Designing a nanobody against the thiamine biosynthesis protein ThiS

The target is ThiS, a small sulfur carrier in thiamine biosynthesis, here from an unclassified member of Candidatus Micrarchaeota. Its site consists mostly of beta strands, with a short stretch of helix alongside. The binder is a nanobody of 124 residues.

Target sequence: MSFKVKLIISNKAVFKRVEKGATVGSVAAETGLNRETFIALLNGGVVHSRERLKSGDELELVRIIYGG

Starting nanobody: QVQLVESGGGLVQAGGSLTLSCVASGRISSNTTMGWFRQAPGKEREFVAAIFWSDGDTNYADSVKGRFTISRDDAKNTVYLQMNSLKPEETAVYYCAANTRGISPELPEFADYWGQGTQVTVSS

Backbone model:
């Protein structure tokens, strides 16, 4: 079964269809974005990449940037 | 590989209607998302609408909601954009776009395949 989640990247929203069992980590990898460290906010709460997704979830990927 | 060919562009008066078609060839799967972008002279390409091949769910830019309808014909591998109540500022080249990642392409970096574009001109 697949379902739709909202991805928020750089303050822009896209929608992704994912299969049952998809995780924050697997979905982030499918975006093709840089492997830099992200903070993942699932429905506003910080989560580990192993957290599973459900229909209607909102996943924000916030890039962690350190100054040199 | 996915190839996209648009058609249906032309000249129409403000307030008029036009239907664009995009025929896809190559590998079409349940992970395919198809959609439309447009680019007016001197402006960046902007998202218009998208449809998920798996279930026909849709997304629209706020500027076109209620006036434009995206739809599909699974048997013909074709996506349509019905444009009603057209405004002169909607004059643009309209591009069909697709990806096979199941992502609606509100961001152009998620549009992996592009058509050649079809001109829509809305006269005032």
């Amino acid at each position: 079964m697949s379902f739709k989640v909202k991805l928020i990247i750089s303050n822009k929203a896209v929608f992704k269809r994912v299969e049952k069992g998809a995780t924050v980590g697997s979905v982030a990898a499918e975006t093709g974005l840089n492997r830099e460290t992200f903070i993942a906010l699932l429905n506003g709460g910080v989560v580990h990449s192993r957290e599973r997704l459900k229909s209607g979830d909102e996943l924000e990927l916030v890039r962690i940037i350190y100054g040199g | 590989q996915v190839q996209l060919v648009e058609s249906g562009g032309g000249l129409v008066q403000a307030g008029g209607s036009l239907t664009l078609s995009c025929v896809a060839s190559g590998r079409i799967s349940s992970n395919t998302t198809m959609g439309w972008f447009r680019q007016a002279p001197g402006k960046e390409r902007e998202f218009v609408a998208a449809i998920f091949w798996s279930d026909g769910d849709t997304n629209y830019a706020d500027s076109v909601k209620g006036r434009f309808t995206i739809s599909r014909d699974d048997a013909k591998n074709t996506v349509y954009l019905q444009m009603n109540s057209l405004k002169p500022e909607e004059t643009a080249v309209y591009y069909c776009a697709a990806n096979t990642r199941g992502i609606s392409p509100e961001l152009p970096e998620f549009a992996d395949y592009w058509g050649q574009g079809t001109q829509v001109t809305v006269s005032s």

All structures and effects on binding described here are computed judgments, and none is a measurement. Residues are numbered sequentially along each chain, without an antibody numbering scheme. Every replacement is in the nanobody, and each candidate is made from and compared with the current lead, initially the starting design.

Problem: Does changing phenylalanine 52 to glutamine and aspartate 55 to glutamine weaken binding?

Solution: Yes, it is predicted to. In the lead's CDR2 loop, Phe52 rests against target Lys4, Phe15 and Arg17, and Asp55 forms a salt bridge with that arginine. The candidate cannot be placed reliably. Losing the ring, the charge or both may be responsible.

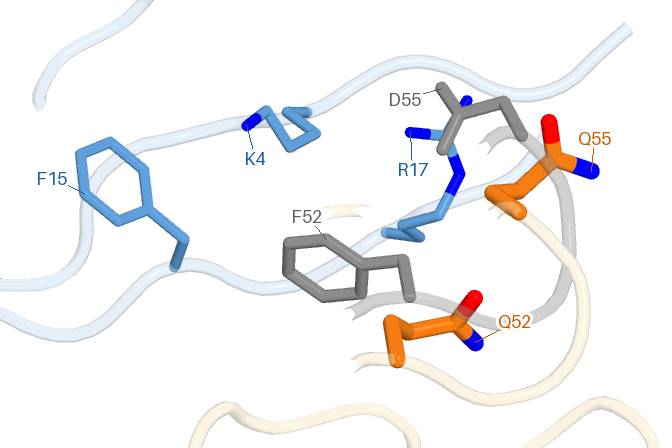
Phenylalanine 52 to glutamine and aspartate 55 to glutamine near target Lys4, Phe15 and Arg17, with old side chains gray, new ones orange and target residues blue. Only one of the repeated predictions is pictured each time, with dashes for its possible hydrogen bonds; the discussion ignores those that don't recur across predictions.

Problem: How does serine 54 to phenylalanine compare with the current lead?

Solution: It probably matches the lead, which stays. This CDR2 position trades a hydrogen bond to target Arg17 for packing against Ser2, Lys4 and Arg17. Binder Asp55 switches its salt bridge from target Arg17 to Lys4, while binder Asn31 gains a hydrogen bond to Arg17. Gains and losses seem to cancel.

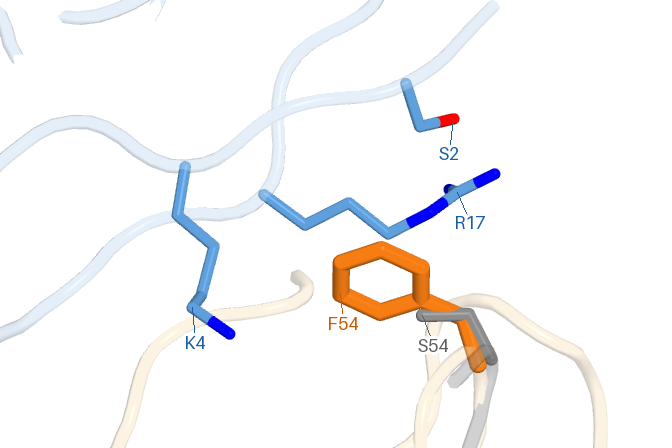
Serine 54 to phenylalanine, with target Ser2, Lys4 and Arg17.

Problem: Do serine 54 to arginine, isoleucine 103 to arginine and phenylalanine 110 to tryptophan leave binding unchanged?

Solution: No, predicted binding goes down, and the docking becomes uncertain. In the lead's CDR3 loop, Ile103 lies against target Val14 and Lys16, and Phe110 against Ile9, Val14 and Thr31. The new arginines may be repelled by this basic surface, or tryptophan may be too bulky.

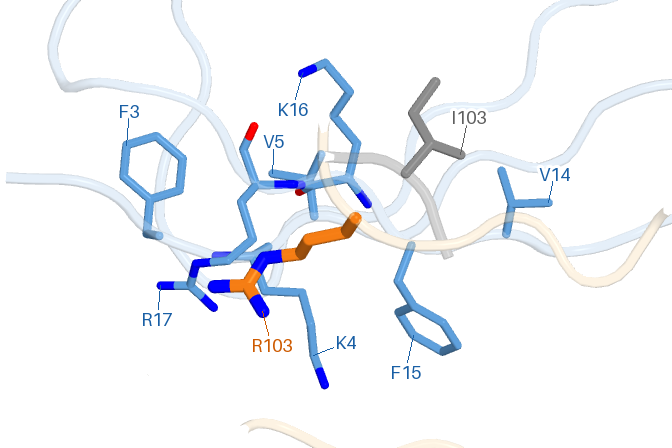
Isoleucine 103 to arginine, overlaid on the earlier pose near target Val14, Phe15, Lys16 and Arg17.

Problem: Does changing phenylalanine 52 to tyrosine and arginine 101 to tyrosine weaken binding?

Solution: Yes, the prediction is weaker, with no dependable binding arrangement. The lead's Arg101, in CDR3, hydrogen-bonds through its backbone to target Lys16 and also reaches the backbone of target Thr31. Tyrosine may not reproduce that reach, or the added hydroxyl at 52 may fit poorly.

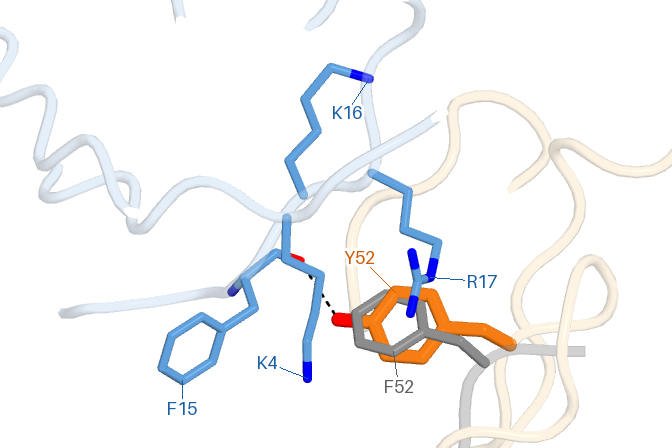
Phenylalanine 52 to tyrosine, with target Lys4, Phe15, Lys16 and Arg17.

Problem: How does phenylalanine 52 to tryptophan fare against the current lead?

Solution: It probably performs about equally and is not kept. The larger ring retains target Lys4, Phe15 and Arg17 and adds Lys16, but binder Asn59 loses contact with Phe15. There appears to be room for a bigger aromatic, though little reward.

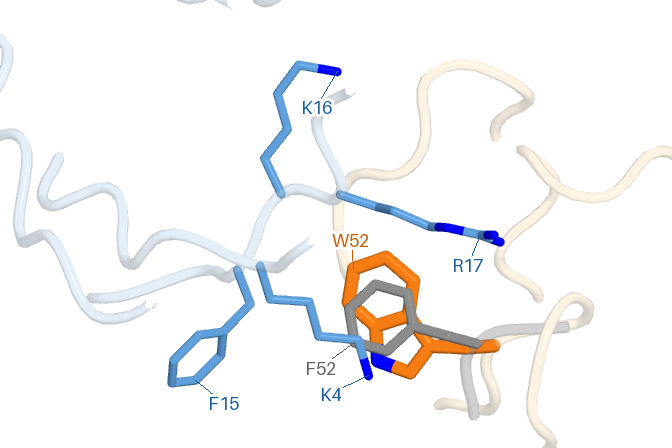
Phenylalanine 52 to tryptophan, with target Lys4, Phe15, Lys16 and Arg17.

Problem: Is binding unchanged by serine 54 to threonine, glycine 102 to arginine and phenylalanine 110 to serine?

Solution: No, it is expected to fall, and no trustworthy pose emerges. The lead's Gly102, in CDR3, pairs backbone to backbone with target Arg17, so arginine here could bring like charges together. Serine at 110 also removes a hydrophobic ring. These effects cannot be separated from each other or from the change at 54.

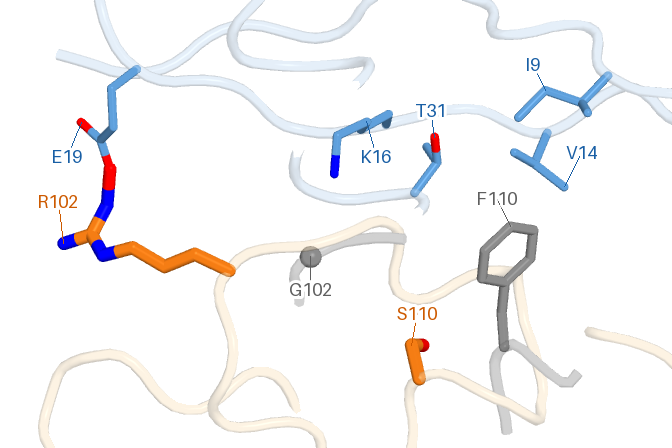
Glycine 102 to arginine and phenylalanine 110 to serine, with target Ile9, Val14, Lys16, Glu19 and Thr31.

Problem: Does changing glycine 102 to aspartate and leucine 107 to aspartate weaken binding?

Solution: No, it is predicted to strengthen it, and this candidate becomes the lead. Asp102 keeps the backbone bond to target Arg17 and adds packing against it. Asp107, also in CDR3, gives up leucine's contact with target Val14 but stays beside Lys12. Both acids sit near positive residues, which plausibly helps, though neither is tested alone here.

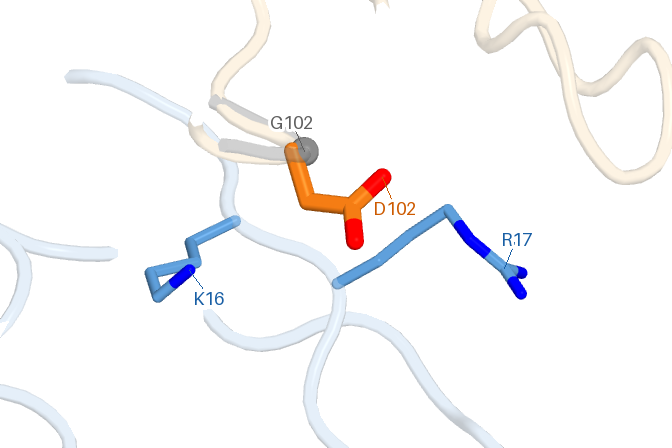
Glycine 102 to aspartate, with target Lys16 and Arg17.

Problem: How does aspartate 57 to valine compare with the current lead?

Solution: It probably outperforms the lead and is carried forward. The CDR2 salt bridge to target Lys4 disappears, and valine only grazes that lysine. Binder Asp55 also loses its bridge to target Arg17. The contacts do not explain the gain.

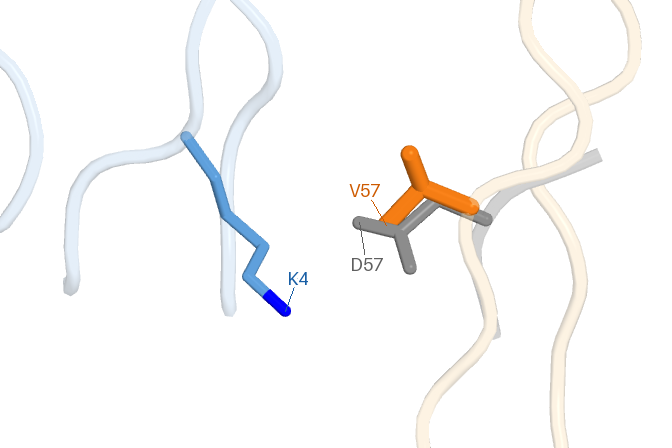
Aspartate 57 to valine, with target Lys4.

Problem: Do threonine 100 to leucine, proline 105 to leucine and aspartate 107 to tryptophan leave binding unchanged?

Solution: No, computed binding goes up, and all three enter the lead. Trp107 keeps the contact with target Lys12 and adds a hydrogen bond to the backbone of Ala13. An indole suits this spot, offering both a flat face and a hydrogen bond donor. Binder Asp55 also gains a bridge to target Lys4. Positions 100 and 105 make no lasting target contact before or after, but could influence the shape of CDR3, so the credit belongs to the set.

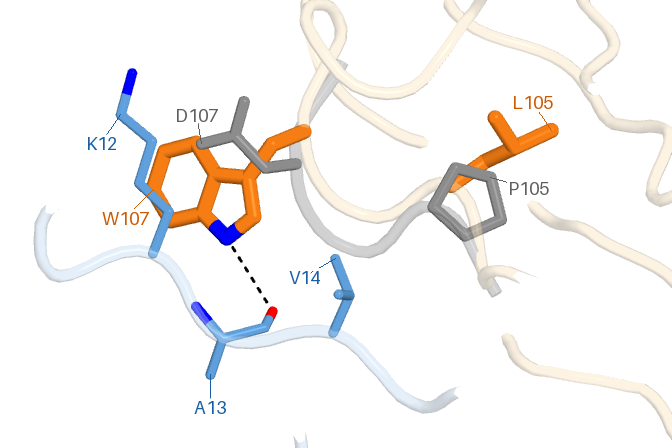
Aspartate 107 to tryptophan and proline 105 to leucine, with target Lys12, Ala13 and Val14.

Problem: Does changing arginine 101 to valine and aspartate 102 to threonine weaken binding?

Solution: Yes, in the prediction it does. Both positions keep their backbone bonds, and Thr102 adds hydrogen bonds to target Lys16 and the Arg17 backbone. However, the salt bridge that Asp102 makes with Arg17 in the current lead is gone. Neutral hydrogen bonds may be a poor substitute, although valine could also contribute.

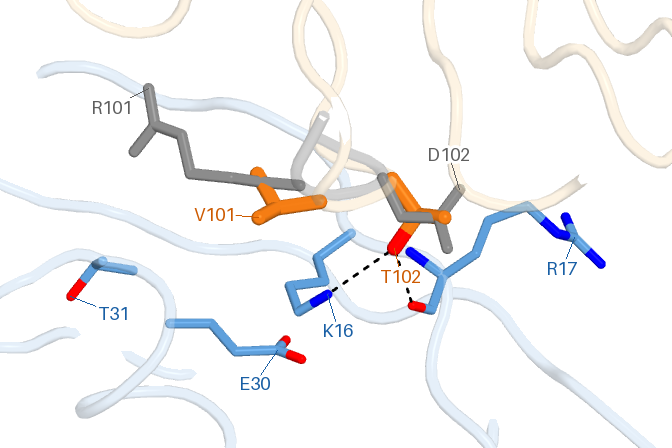
Arginine 101 to valine and aspartate 102 to threonine, with target Lys16, Arg17, Glu30 and Thr31.

Problem: How does serine 54 to phenylalanine with valine 57 to aspartate compare with the current lead?

Solution: It probably does better and becomes the lead. Phe54 lies against target Arg17 in place of serine's hydrogen bond, and Asp57 restores the salt bridge to target Lys4. Earlier, phenylalanine alone made little difference and removing this aspartate helped, so their value seems to depend on the surrounding residues.

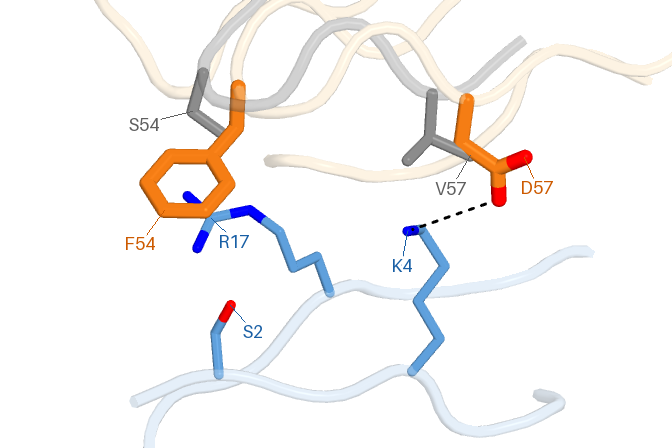
Serine 54 to phenylalanine and valine 57 to aspartate, with target Ser2, Lys4 and Arg17.

Problem: Does aspartate 102 to leucine leave binding unchanged?

Solution: No, predicted binding drops sharply. Leucine preserves the backbone bond and packing with target Arg17 but cannot form the salt bridge. Binder Asp55 shifts from target Lys4 to Arg17, and binder Phe52 loses touch with Lys4. Because this replacement stands alone, it strongly suggests that the negative charge at 102 matters.

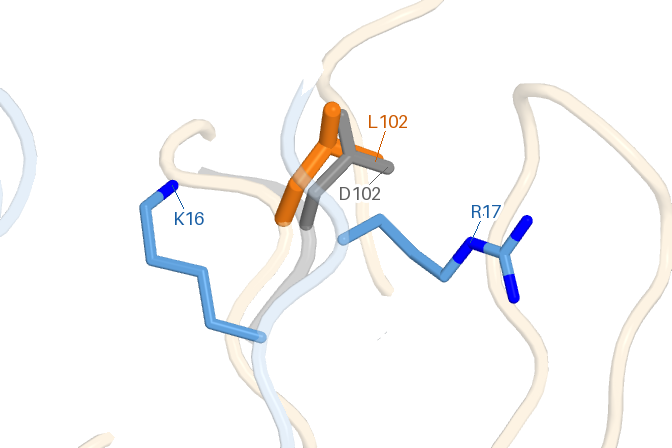
Aspartate 102 to leucine, with target Lys16 and Arg17.

Problem: Does changing arginine 101 to leucine and glutamate 106 to aspartate weaken binding?

Solution: Yes, it is expected to. Leu101 keeps the backbone bond to target Lys16 but loses arginine's hydrogen bond to the backbone of target Glu30, in the helix. CDR3 position 106 only brushes the target with either acid. The lost helix contact is a plausible cause, though it is not isolated.

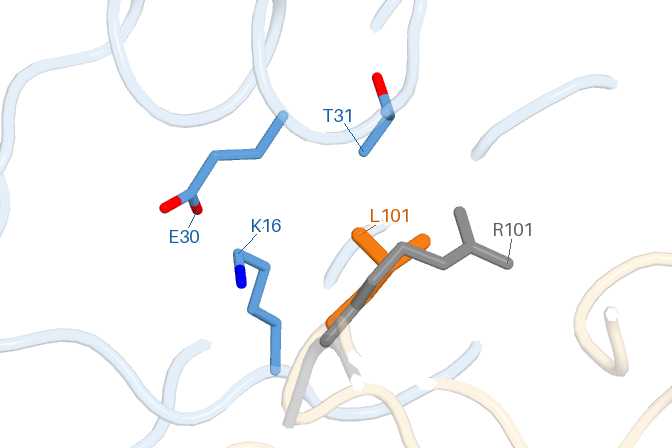
Arginine 101 to leucine, with target Lys16, Glu30 and Thr31.

Problem: How does phenylalanine 110 to lysine fare against the current lead?

Solution: It probably does far worse, and its position on the target becomes unclear. Phe110 covers target Ile9 and Val14, a hydrophobic patch poorly suited to a charged amine. Candidates with serine or tryptophan here, among other replacements, also fell behind, suggesting that both size and hydrophobicity count.

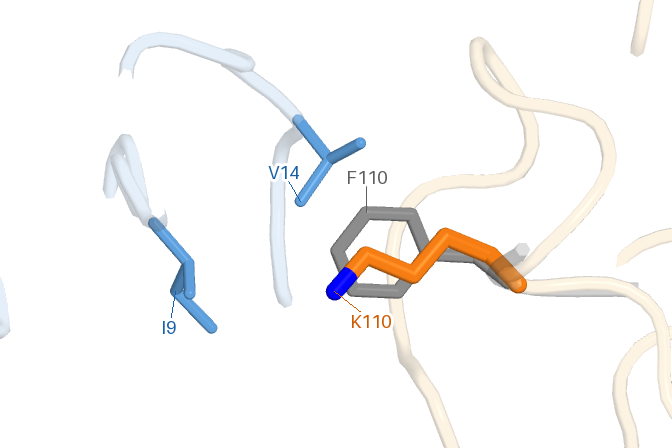
Phenylalanine 110 to lysine, overlaid on the earlier pose with target Ile9 and Val14.

Problem: Is binding unchanged by phenylalanine 52 to tyrosine, serine 104 to proline and tryptophan 107 to phenylalanine?

Solution: No, computed binding falls steeply, leaving no reliable pose. The lead's Ser104, in CDR3, hydrogen-bonds to the backbone of target Phe15, and proline has neither a backbone NH nor a hydroxyl to offer. Phenylalanine at 107 lacks the donor for target Ala13, and tyrosine at 52 already appeared in a weaker candidate. Any of these could contribute.

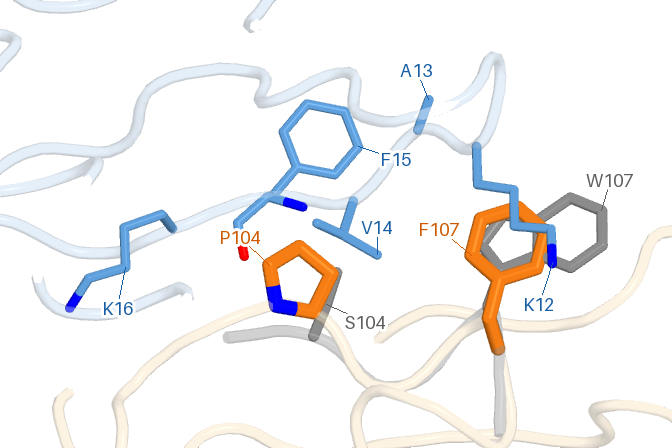
Serine 104 to proline and tryptophan 107 to phenylalanine, overlaid on the earlier pose with target Lys12 through Lys16.

Problem: Does changing serine 30 to phenylalanine and aspartate 55 to asparagine weaken binding?

Solution: Yes, it is predicted to. Binder position 30, in CDR1, hardly reaches target Arg17 either way. Neutral Asn55 loses the salt bridge to target Lys4, and binder Arg101 loses its bond to target Glu30. The missing charge seems the likelier cause.

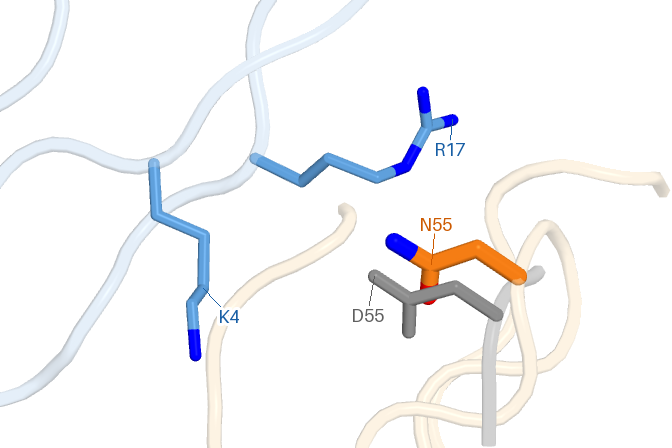
Aspartate 55 to asparagine, with target Lys4 and Arg17.

Problem: How does aspartate 102 to isoleucine with tryptophan 107 to glutamate compare with the current lead?

Solution: It probably falls far below the lead and cannot be docked with confidence. Isoleucine removes the charge facing target Arg17, as leucine did, while glutamate removes the ring that meets target Lys12 and Ala13. Either loss could matter.

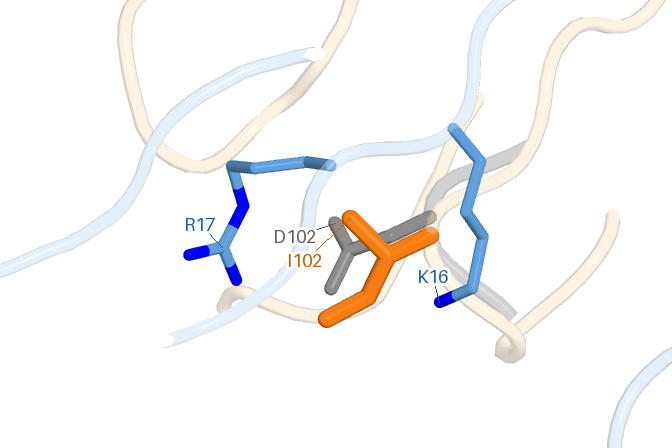
Aspartate 102 to isoleucine, overlaid on the earlier pose with target Lys16 and Arg17.

The best design overall is the candidate that combines Phe54 with the restored Asp57. It differs from the start by Phe54, Leu100, Asp102, Leu105 and Trp107, and is predicted to bind far better, with a confidently modelled interface.

Final nanobody: QVQLVESGGGLVQAGGSLTLSCVASGRISSNTTMGWFRQAPGKEREFVAAIFWFDGDTNYADSVKGRFTISRDDAKNTVYLQMNSLKPEETAVYYCAANLRDISLEWPEFADYWGQGTQVTVSS

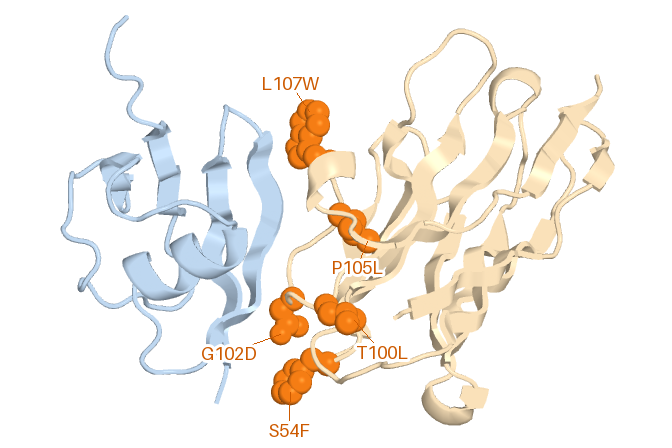
The final complex, with the target pale blue, the binder pale orange and side chains that differ from the start as orange spheres.

The predictions favor a CDR3 that pairs with the target's strand through backbone bonds at binder positions 101, 102 and 104. The clearest side-chain preferences are aspartate at 102, facing target Arg17, and phenylalanine at 110, over target Ile9 and Val14. The best design also uses Ile103 against target Val14 and Lys16, Arg101 to reach the helix, and Trp107 and Glu109 beside target Lys12.

In CDR2, the predictions favor phenylalanine or tryptophan at 52 against target Lys4 and Phe15, and aspartate at 55 near Lys4. Phe54 and Asp57 look useful together, though their benefit depends on context. The predictions argue against a hydrophobic residue at 102 or lysine at 110. Less firmly, since these came with other replacements, they disfavor proline at 104, tyrosine at 52, loss of Arg101 and new arginines facing this basic surface.